Student: A helical tryptophan sits in this site on the target, an Imm8 family immunity protein from Acinetobacter.

The target sequence is: MKPVLKEIYSLEIDESLENYIPEEEDNFEIFVRLMIGFEDNDSADSYDITICTPKWIQARCDYENIILGKSLLIVCKYDYSMILNGIKDKIYHIQGSKWHDIAIQISRLAEWEYEGYH

The starting nanobody is: QVQLQESGGGLVQAGGSLRLSCAASGRGFEALSVGWFRQAPGKEREFVATIEPGDGRTYYTDSVKGRFTISRDNAKNTVYLQMNSLKPDDTAVYYCAATFGYPFNPYSAQSYKYWGQGTQVTVSS

A model of the two together, with the target as the first chain:
């Protein structure tokens, strides 16, 4: 079984991510929802990830805290095609016999909506 | 776009109780971490409590542990702060704050992207 990215969007942005332009292409943070399921199936689970840049992270380090990098996709600049293809590539290599096995692998990259369910 | 509206502030005697509410508008409330900060006159804004999405893990500053309880109602898109055994030192403007996912530092105001207008809590001796 192989996962397929069916939809990518942000809960914070009214326009599509393809049309979105951050104020600074190399200094931003956005919360993004991935809808991932199987190619031959209409159902998908949501997986949440934060896309951010090293400059944005550096600005947060000024608070003298440890930053845990859970569910972060770190990019050098906002480039929709690069982000989309990078996510698809990470997903492409995931395999399993059942969806739960695949979802656990995805959940190591992004916050799965059913995380903690057994 | 998330908008936050606080309510439930007021004047109360020491030892009394208040319940603050933070109503969120917009979509995706279930994915928000929502917290409370407070600011007394002449002081820096300080962390009070936060509740995470999902299984609802909570964080409290030490001075409110055992007295304050944060909770969420996803059906009403609302977070509550129940404040018991109030002390004059709890007097402040209380702000609701939110961010999607998990704040890098739940204790730091800079980890929260969306802010309400604040509600005054005054505890008289």
């Amino acid at each position: 079984m192989k996962p397929v990215l069916k939809e990518i969007y942000s809960l914070e942005i009214d326009e599509s991510l393809e049309n979105y332009i951050p104020e600074e292409e190399d200094n931003f943070e956005i919360f993004v929802r991935l809808m991932i399921g199987f190619e031959d199936n209409d159902s998908a689970d949501s997986y949440d990830i934060t896309i951010c840049t090293p400059k944005w992270i550096q600005a947060r380090c000024d608070y003298e805290n440890i930053i845990l990098g859970k569910s972060l996709l770190i990019v050098c600049k906002y480039d929709y095609s690069m982000i989309l293809n990078g996510i698809k590539d990470k997903i492409y290599h995931i395999q399993g016999s059942k969806w739960h096995d695949i979802a656990i692998q995805i959940s190591r990259l992004a916050e799965w909506e059913y995380e903690g369910y057994h | 776009q998330v908008q936050l509206q606080e309510s439930g502030g007021g004047l109360v005697q020491a030892g009394g109780s208040l319940r603050l509410s933070c109503a969120a508008s917009g979509r995706g409330f279930e994915a928000l971490s929502v917290g409370w900060f407070r600011q007394a006159p002449g002081k820096e804004r300080e962390f009070v409590a936060t509740i995470e999405p999902g299984d609802g893990r909570t964080y409290y500053t030490d001075s409110v542990k055992g007295r304050f309880t944060i909770s969420r109602d996803n059906a009403k898109n609302t977070v509550y702060l129940q404040m018991n055994s109030l002390k004059p030192d709890d007097t402040a403007v209380y702000y609701c704050a939110a961010t999607f996912g998990y704040p890098f530092n739940p204790y730091s105001a800079q980890s929260y992207k969306y802010w309400g207008q604040g509600t005054q809590v005054t505890v008289s001796s």

What meets that tryptophan?

Tutor: The nanobody's Phe104, in CDR3, rests against target Trp56. Numbering is sequential along each chain, and residues are the nanobody's unless I assign them to the target. Every structure and outcome here comes from computation rather than measurement. Each candidate is compared with the parent sequence, the best design so far.

Student: In the model, does alanine 31 to glutamine tighten or loosen the complex?

Tutor: It loosens the modelled complex. This CDR1 position trades target Phe31 for target Arg33, which loses its salt bridge with Glu30. The longer side chain may crowd that pair.

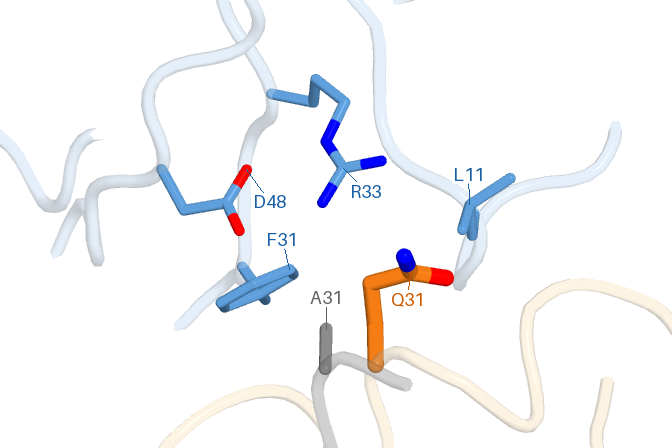
Alanine 31 to glutamine near target Phe31 and Arg33, with the old side chain gray, the new orange and target residues blue. Throughout, dashed lines are the polar contacts of just the one model drawn; the text goes by what most predictions agree on, which may be fewer bonds.

Student: What happens to binding with phenylalanine 104 to methionine?

Tutor: Predicted binding is roughly unchanged. Methionine keeps target Trp56, Ile67 and Leu72, loses target Arg60 and adds a backbone hydrogen bond with target Leu68. An aromatic ring seems dispensable.

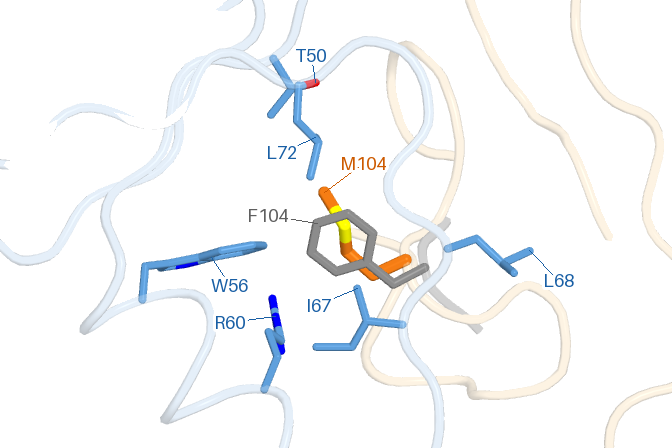
Phenylalanine 104 to methionine near target Trp56, Ile67 and Leu68.

Student: Would tyrosine 102 to serine make a stronger or weaker candidate?

Tutor: Neither; it is predicted to be equivalent. This CDR3 position stops touching target Glu111, suggesting that tyrosine contributes little. The starting design stays the parent sequence.

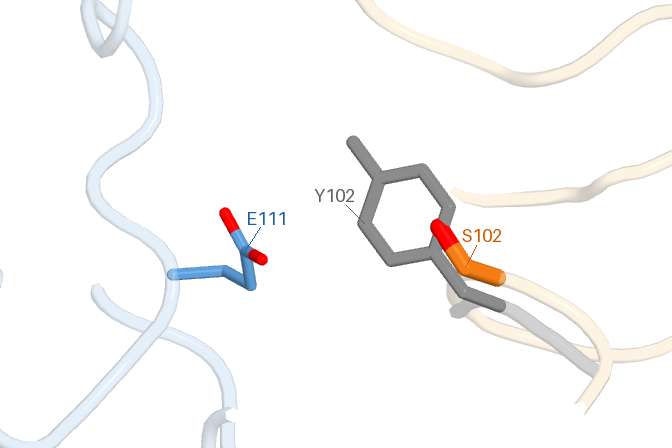
Tyrosine 102 to serine near target Glu111.

Student: Do glycine 54 to arginine, tyrosine 102 to histidine, phenylalanine 104 to leucine and alanine 109 to glutamate tighten or loosen the complex?

Tutor: They tighten the modelled complex, and all carry forward. Where glycine makes no steady contact, Arg54 in CDR2 reaches an acidic patch, forming a salt bridge with target Asp48 and a hydrogen bond to target Glu113's backbone, despite nearby target Arg33. His102 meets target Lys70 and hydrogen-bonds to target Glu111. Leu104 stays on target Trp56, and Glu109 has no steady partner. No substitution earns the credit alone.

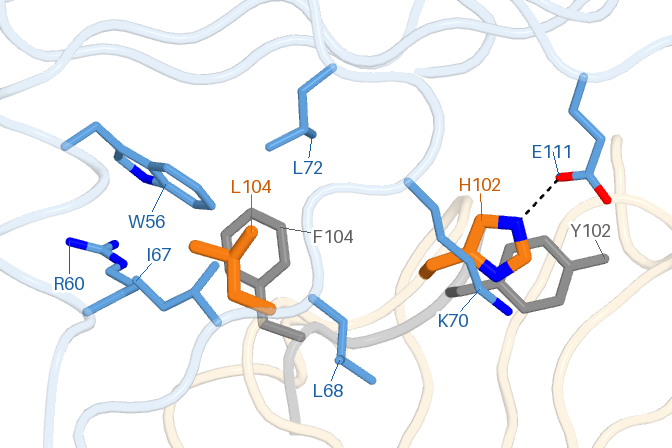
Phenylalanine 104 to leucine and tyrosine 102 to histidine near target Trp56, Lys70 and Glu111.

Student: What happens with arginine 57 to lysine, phenylalanine 100 to leucine, proline 106 to serine and serine 108 to proline?

Tutor: Predicted binding weakens. Leu100 keeps phenylalanine's partners, but His102 loses target Lys70. Moving a proline may alter CDR3's shape, though the cause isn't isolated.

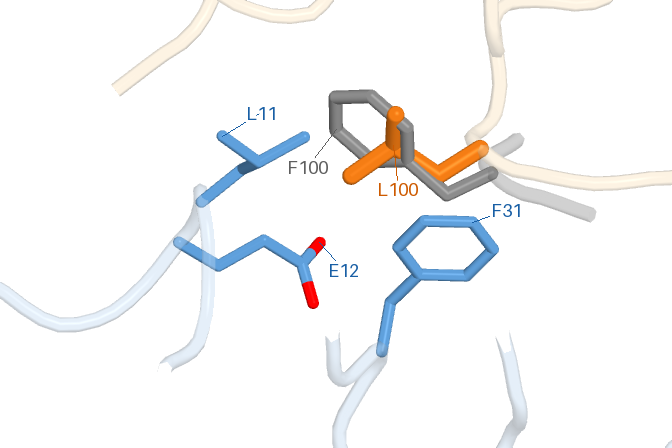
Phenylalanine 100 to leucine near target Leu11, Glu12 and Phe31.

Student: Would serine 111 to asparagine be stronger or weaker?

Tutor: Stronger, by prediction, so it joins the parent sequence. Serine has no steady contact and asparagine only grazes target Arg60, but Asp55 gains a salt bridge with target Lys70. The benefit may be indirect.

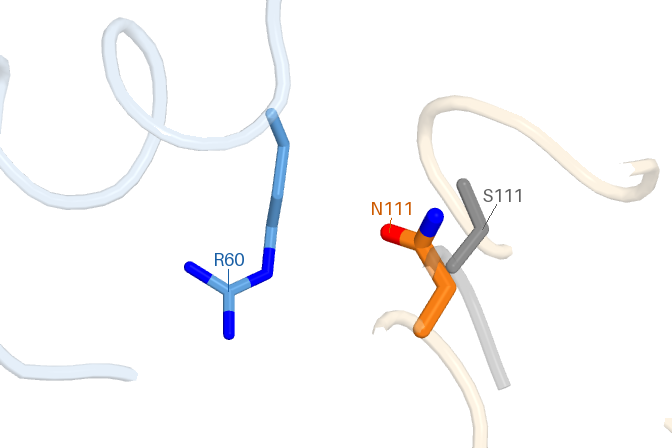
Serine 111 to asparagine near target Arg60.

Student: Does phenylalanine 100 to tyrosine tighten or loosen the complex?

Tutor: Neither; the modelled complex is about as tight, so phenylalanine stays. Both rings lie against target Leu11, Glu12 and Phe31, and new hydrogen bonds elsewhere bring no evident gain.

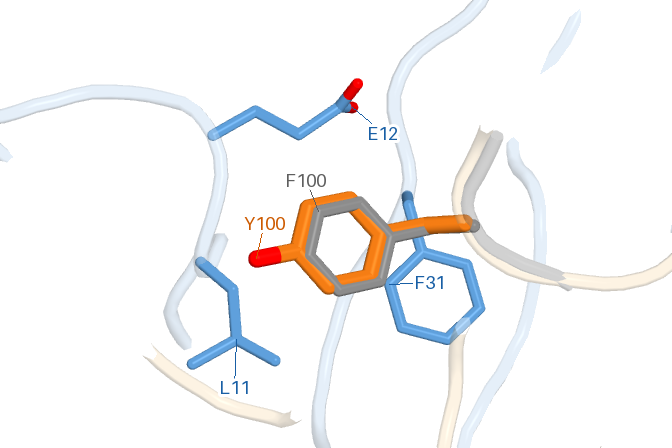
Phenylalanine 100 to tyrosine near target Leu11, Glu12 and Phe31.

Student: What happens if we go with aspartate 55 to tryptophan?

Tutor: Computed binding gets weaker. Tryptophan reaches target Glu115 and Gly116, which apparently cannot repay the lost salt bridge with target Lys70.

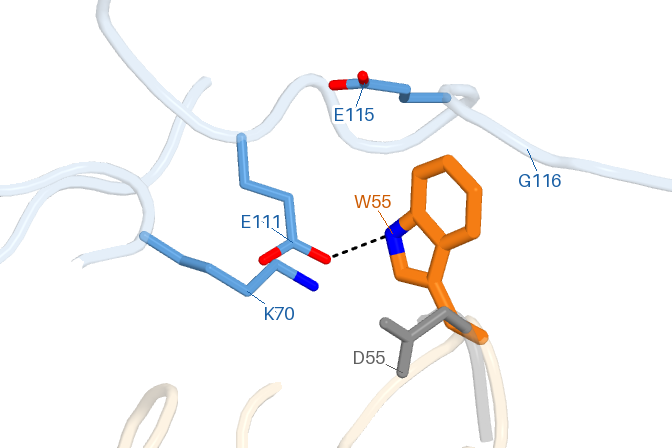
Aspartate 55 to tryptophan near target Lys70, Glu115 and Gly116.

Student: Would phenylalanine 100 to tyrosine, histidine 102 to serine, leucine 104 to phenylalanine and glutamine 110 to glutamate make a stronger or weaker candidate?

Tutor: Far weaker, in the prediction. Hydrogen bonds vanish from position 102 to target Glu111 and from position 110 to target Ala59's backbone, along with Asp55's salt bridge. These losses plausibly add up.

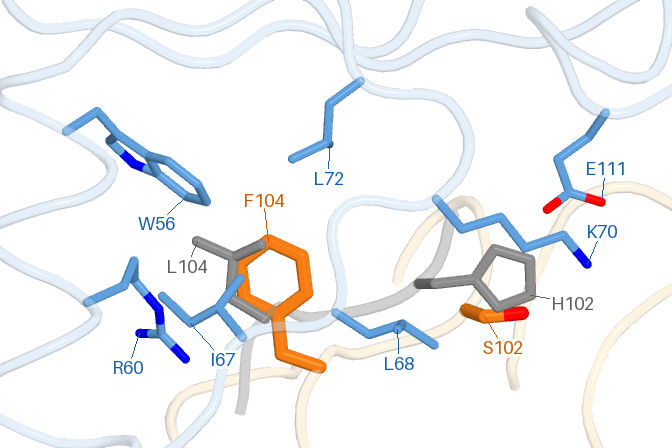
Leucine 104 to phenylalanine and histidine 102 to serine near target Trp56, Lys70 and Glu111.

Student: Do arginine 27 to tyrosine, arginine 54 to histidine, histidine 102 to arginine and glutamine 110 to tyrosine tighten or loosen the complex?

Tutor: They loosen the modelled complex greatly. Tyr27 keeps target Leu11 and Arg102 pairs with target Glu111, but Tyr110 abandons target Ala59. The salt bridges to target Asp48 and Lys70 also disappear, probably outweighing the new one.

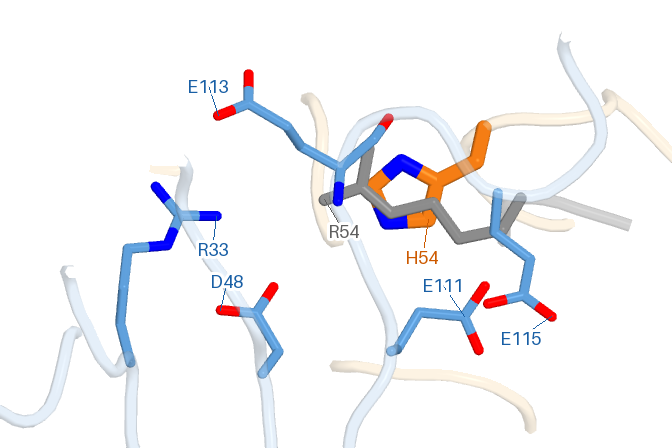
Arginine 54 to histidine near target Asp48, Glu111 and Glu113.

Student: What happens with proline 53 to glycine, phenylalanine 100 to tyrosine, histidine 102 to proline and glutamine 110 to leucine?

Tutor: Binding is expected to weaken. Pro102 still touches target Lys70 and Glu111 but cannot donate a hydrogen bond, and Leu110 loses glutamine's bond to target Ala59. New polar contacts elsewhere seem not to compensate.

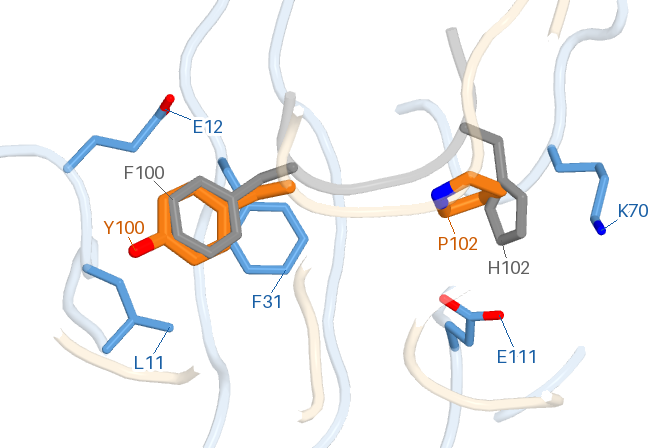
Phenylalanine 100 to tyrosine and histidine 102 to proline near target Phe31, Lys70 and Glu111.

Student: Would glutamate 30 to lysine, arginine 54 to methionine, aspartate 55 to serine and leucine 104 to arginine be stronger or weaker?

Tutor: Far weaker, by prediction, with no reliable placement from which to read contacts. Removing salt-bridge partners while putting a charge at a hydrophobic position is a plausible cause.

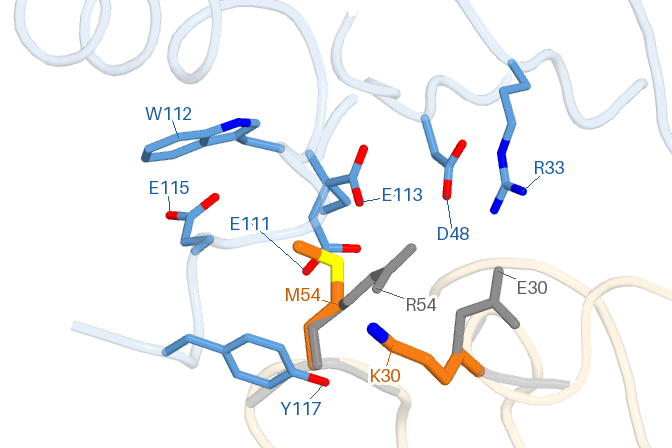
Arginine 54 to methionine and glutamate 30 to lysine, overlaid on the parent's pose near target Arg33 and Asp48.

Student: Do arginine 54 to glycine, histidine 102 to arginine, asparagine 105 to serine and asparagine 111 to serine tighten or loosen the complex?

Tutor: The modelled complex becomes much looser. The nanobody shifts, Gly54 loses all of arginine's contacts, and Asp55's salt bridge goes. Arg102 pairs with target Glu111 but may be repelled by target Lys70.

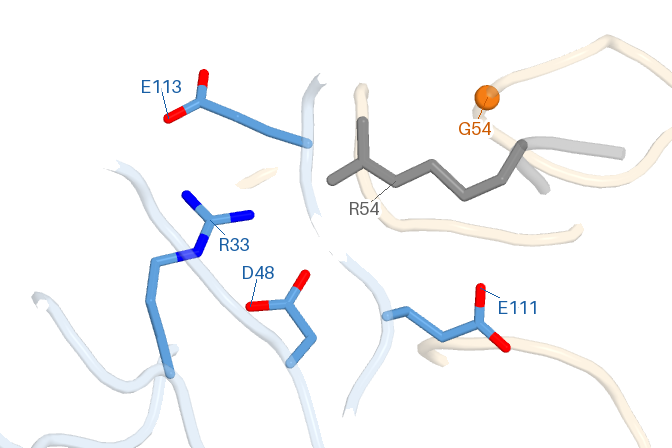
Arginine 54 to glycine near target Arg33, Asp48 and Glu113.

Student: What happens with alanine 31 to phenylalanine?

Tutor: Predicted binding falls sharply, and the nanobody's placement becomes uncertain. Alanine fits against target Phe31; since glutamine also does worse, there is probably room only for something small.

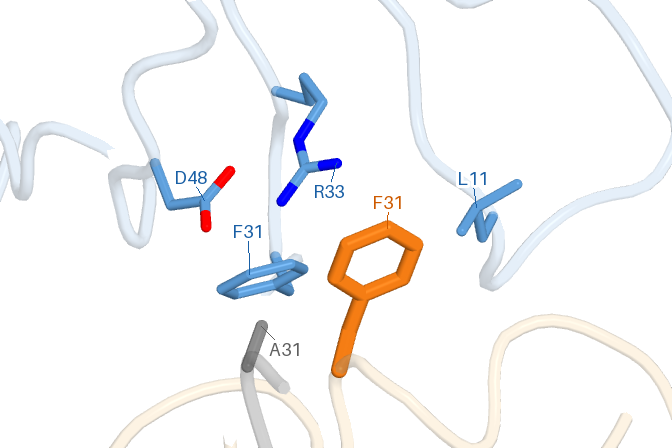
Alanine 31 to phenylalanine near target Leu11, Phe31 and Arg33.

Student: Would glutamate 30 to aspartate, aspartate 55 to tryptophan, histidine 102 to glutamate and lysine 113 to valine be stronger or weaker?

Tutor: Much weaker, in the model. Asp30 keeps target Arg33, and Glu102 replaces Asp55 as partner to target Lys70, but sits near the like-charged target Glu111. Val113 loses lysine's salt bridges with target Glu12 and Glu29. Poorer charge matching likely contributes.

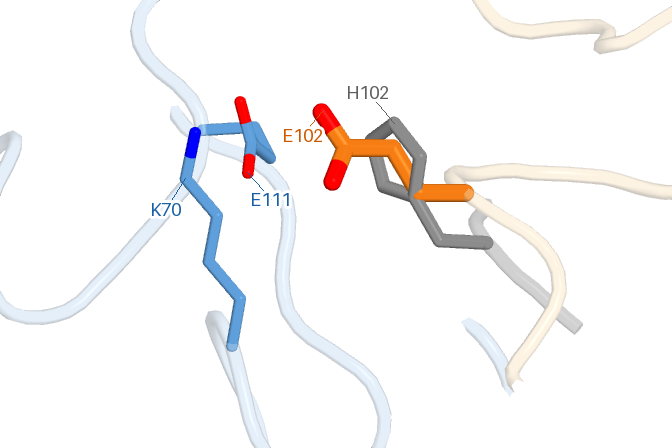
Histidine 102 to glutamate near target Lys70 and Glu111.

Student: Does leucine 104 to phenylalanine alone tighten or loosen the complex?

Tutor: It loosens the modelled complex. The ring gains target Leu72 but loses target Ile57, and Asp55's salt bridge breaks. In this parent sequence, the smaller leucine may let the nanobody seat better.

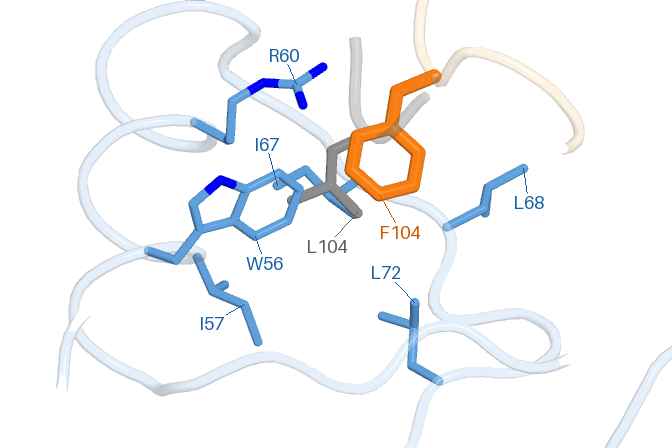
Leucine 104 to phenylalanine near target Trp56, Ile57 and Leu72.

Student: What happens with arginine 57 to leucine?

Tutor: Nothing really; predicted binding is about the same, so arginine stays. This CDR2 position brushes target Leu68 before and target Lys70 after, and seems peripheral.

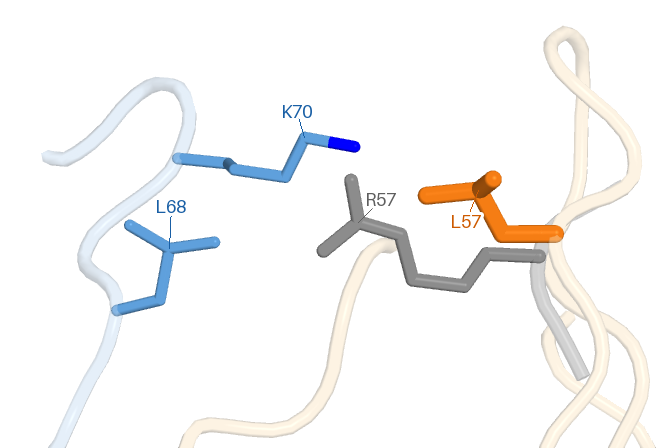
Arginine 57 to leucine near target Leu68 and Lys70.

Student: Would glutamate 30 to arginine, phenylalanine 100 to leucine, glycine 101 to threonine and asparagine 111 to tyrosine be stronger or weaker?

Tutor: Far weaker, by prediction, with no trustworthy pose. Arg30 might repel target Arg33, and Thr101 might crowd target Phe31, but both are inferences from the old contacts.

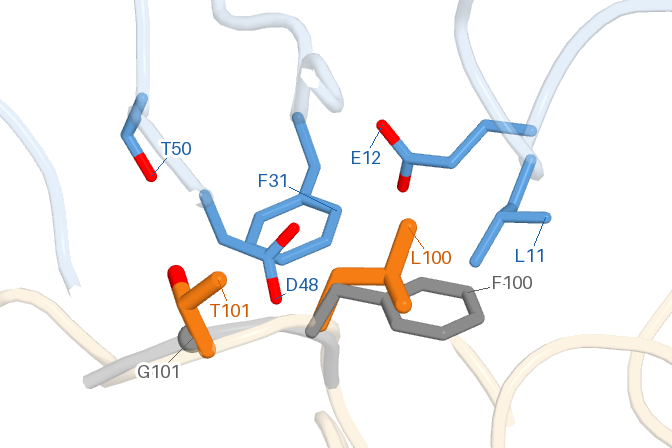
Phenylalanine 100 to leucine and glycine 101 to threonine, overlaid on the parent's pose near target Leu11 and Phe31.

Student: Which design comes out best?

Tutor: The one carrying Arg54, His102, Leu104, Glu109 and Asn111. It is predicted to bind far better than the start, with a confidently modelled interface.

Its sequence is: QVQLQESGGGLVQAGGSLRLSCAASGRGFEALSVGWFRQAPGKEREFVATIEPRDGRTYYTDSVKGRFTISRDNAKNTVYLQMNSLKPDDTAVYYCAATFGHPLNPYSEQNYKYWGQGTQVTVSS

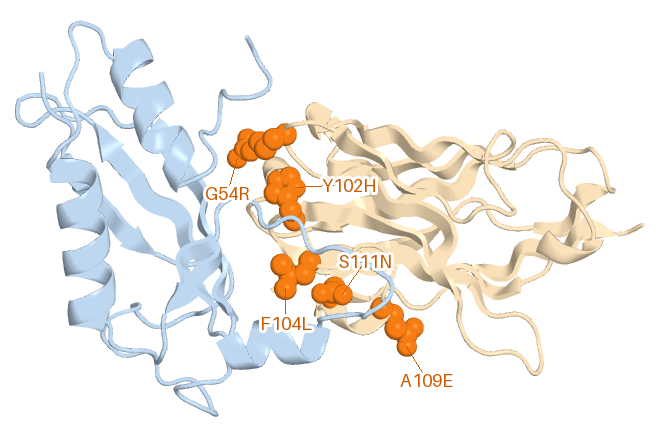
The whole final complex, with the target pale blue, the nanobody pale orange and the changed side chains as orange spheres.

Student: So what does this target want from a binder?

Tutor: The predictions favor matched charges: Glu30 for target Arg33, Arg54 for target Asp48, Asp55 for target Lys70, and Lys113 for target Glu12 and Glu29. They favor leucine at 104 against target Trp56, Ile57 and Ile67, either phenylalanine or tyrosine at 100, and a small residue at 31. Hydrogen bonders such as His102 and Gln110 also seem useful, as does Asn111, perhaps indirectly.

They disfavor bulk at 31, tryptophan at 55 and a return to phenylalanine at 104. Reversing the charge at 30 or removing it at 54 or 113 also looks risky, although that evidence, like the case for His102 and Gln110, comes from combined substitutions.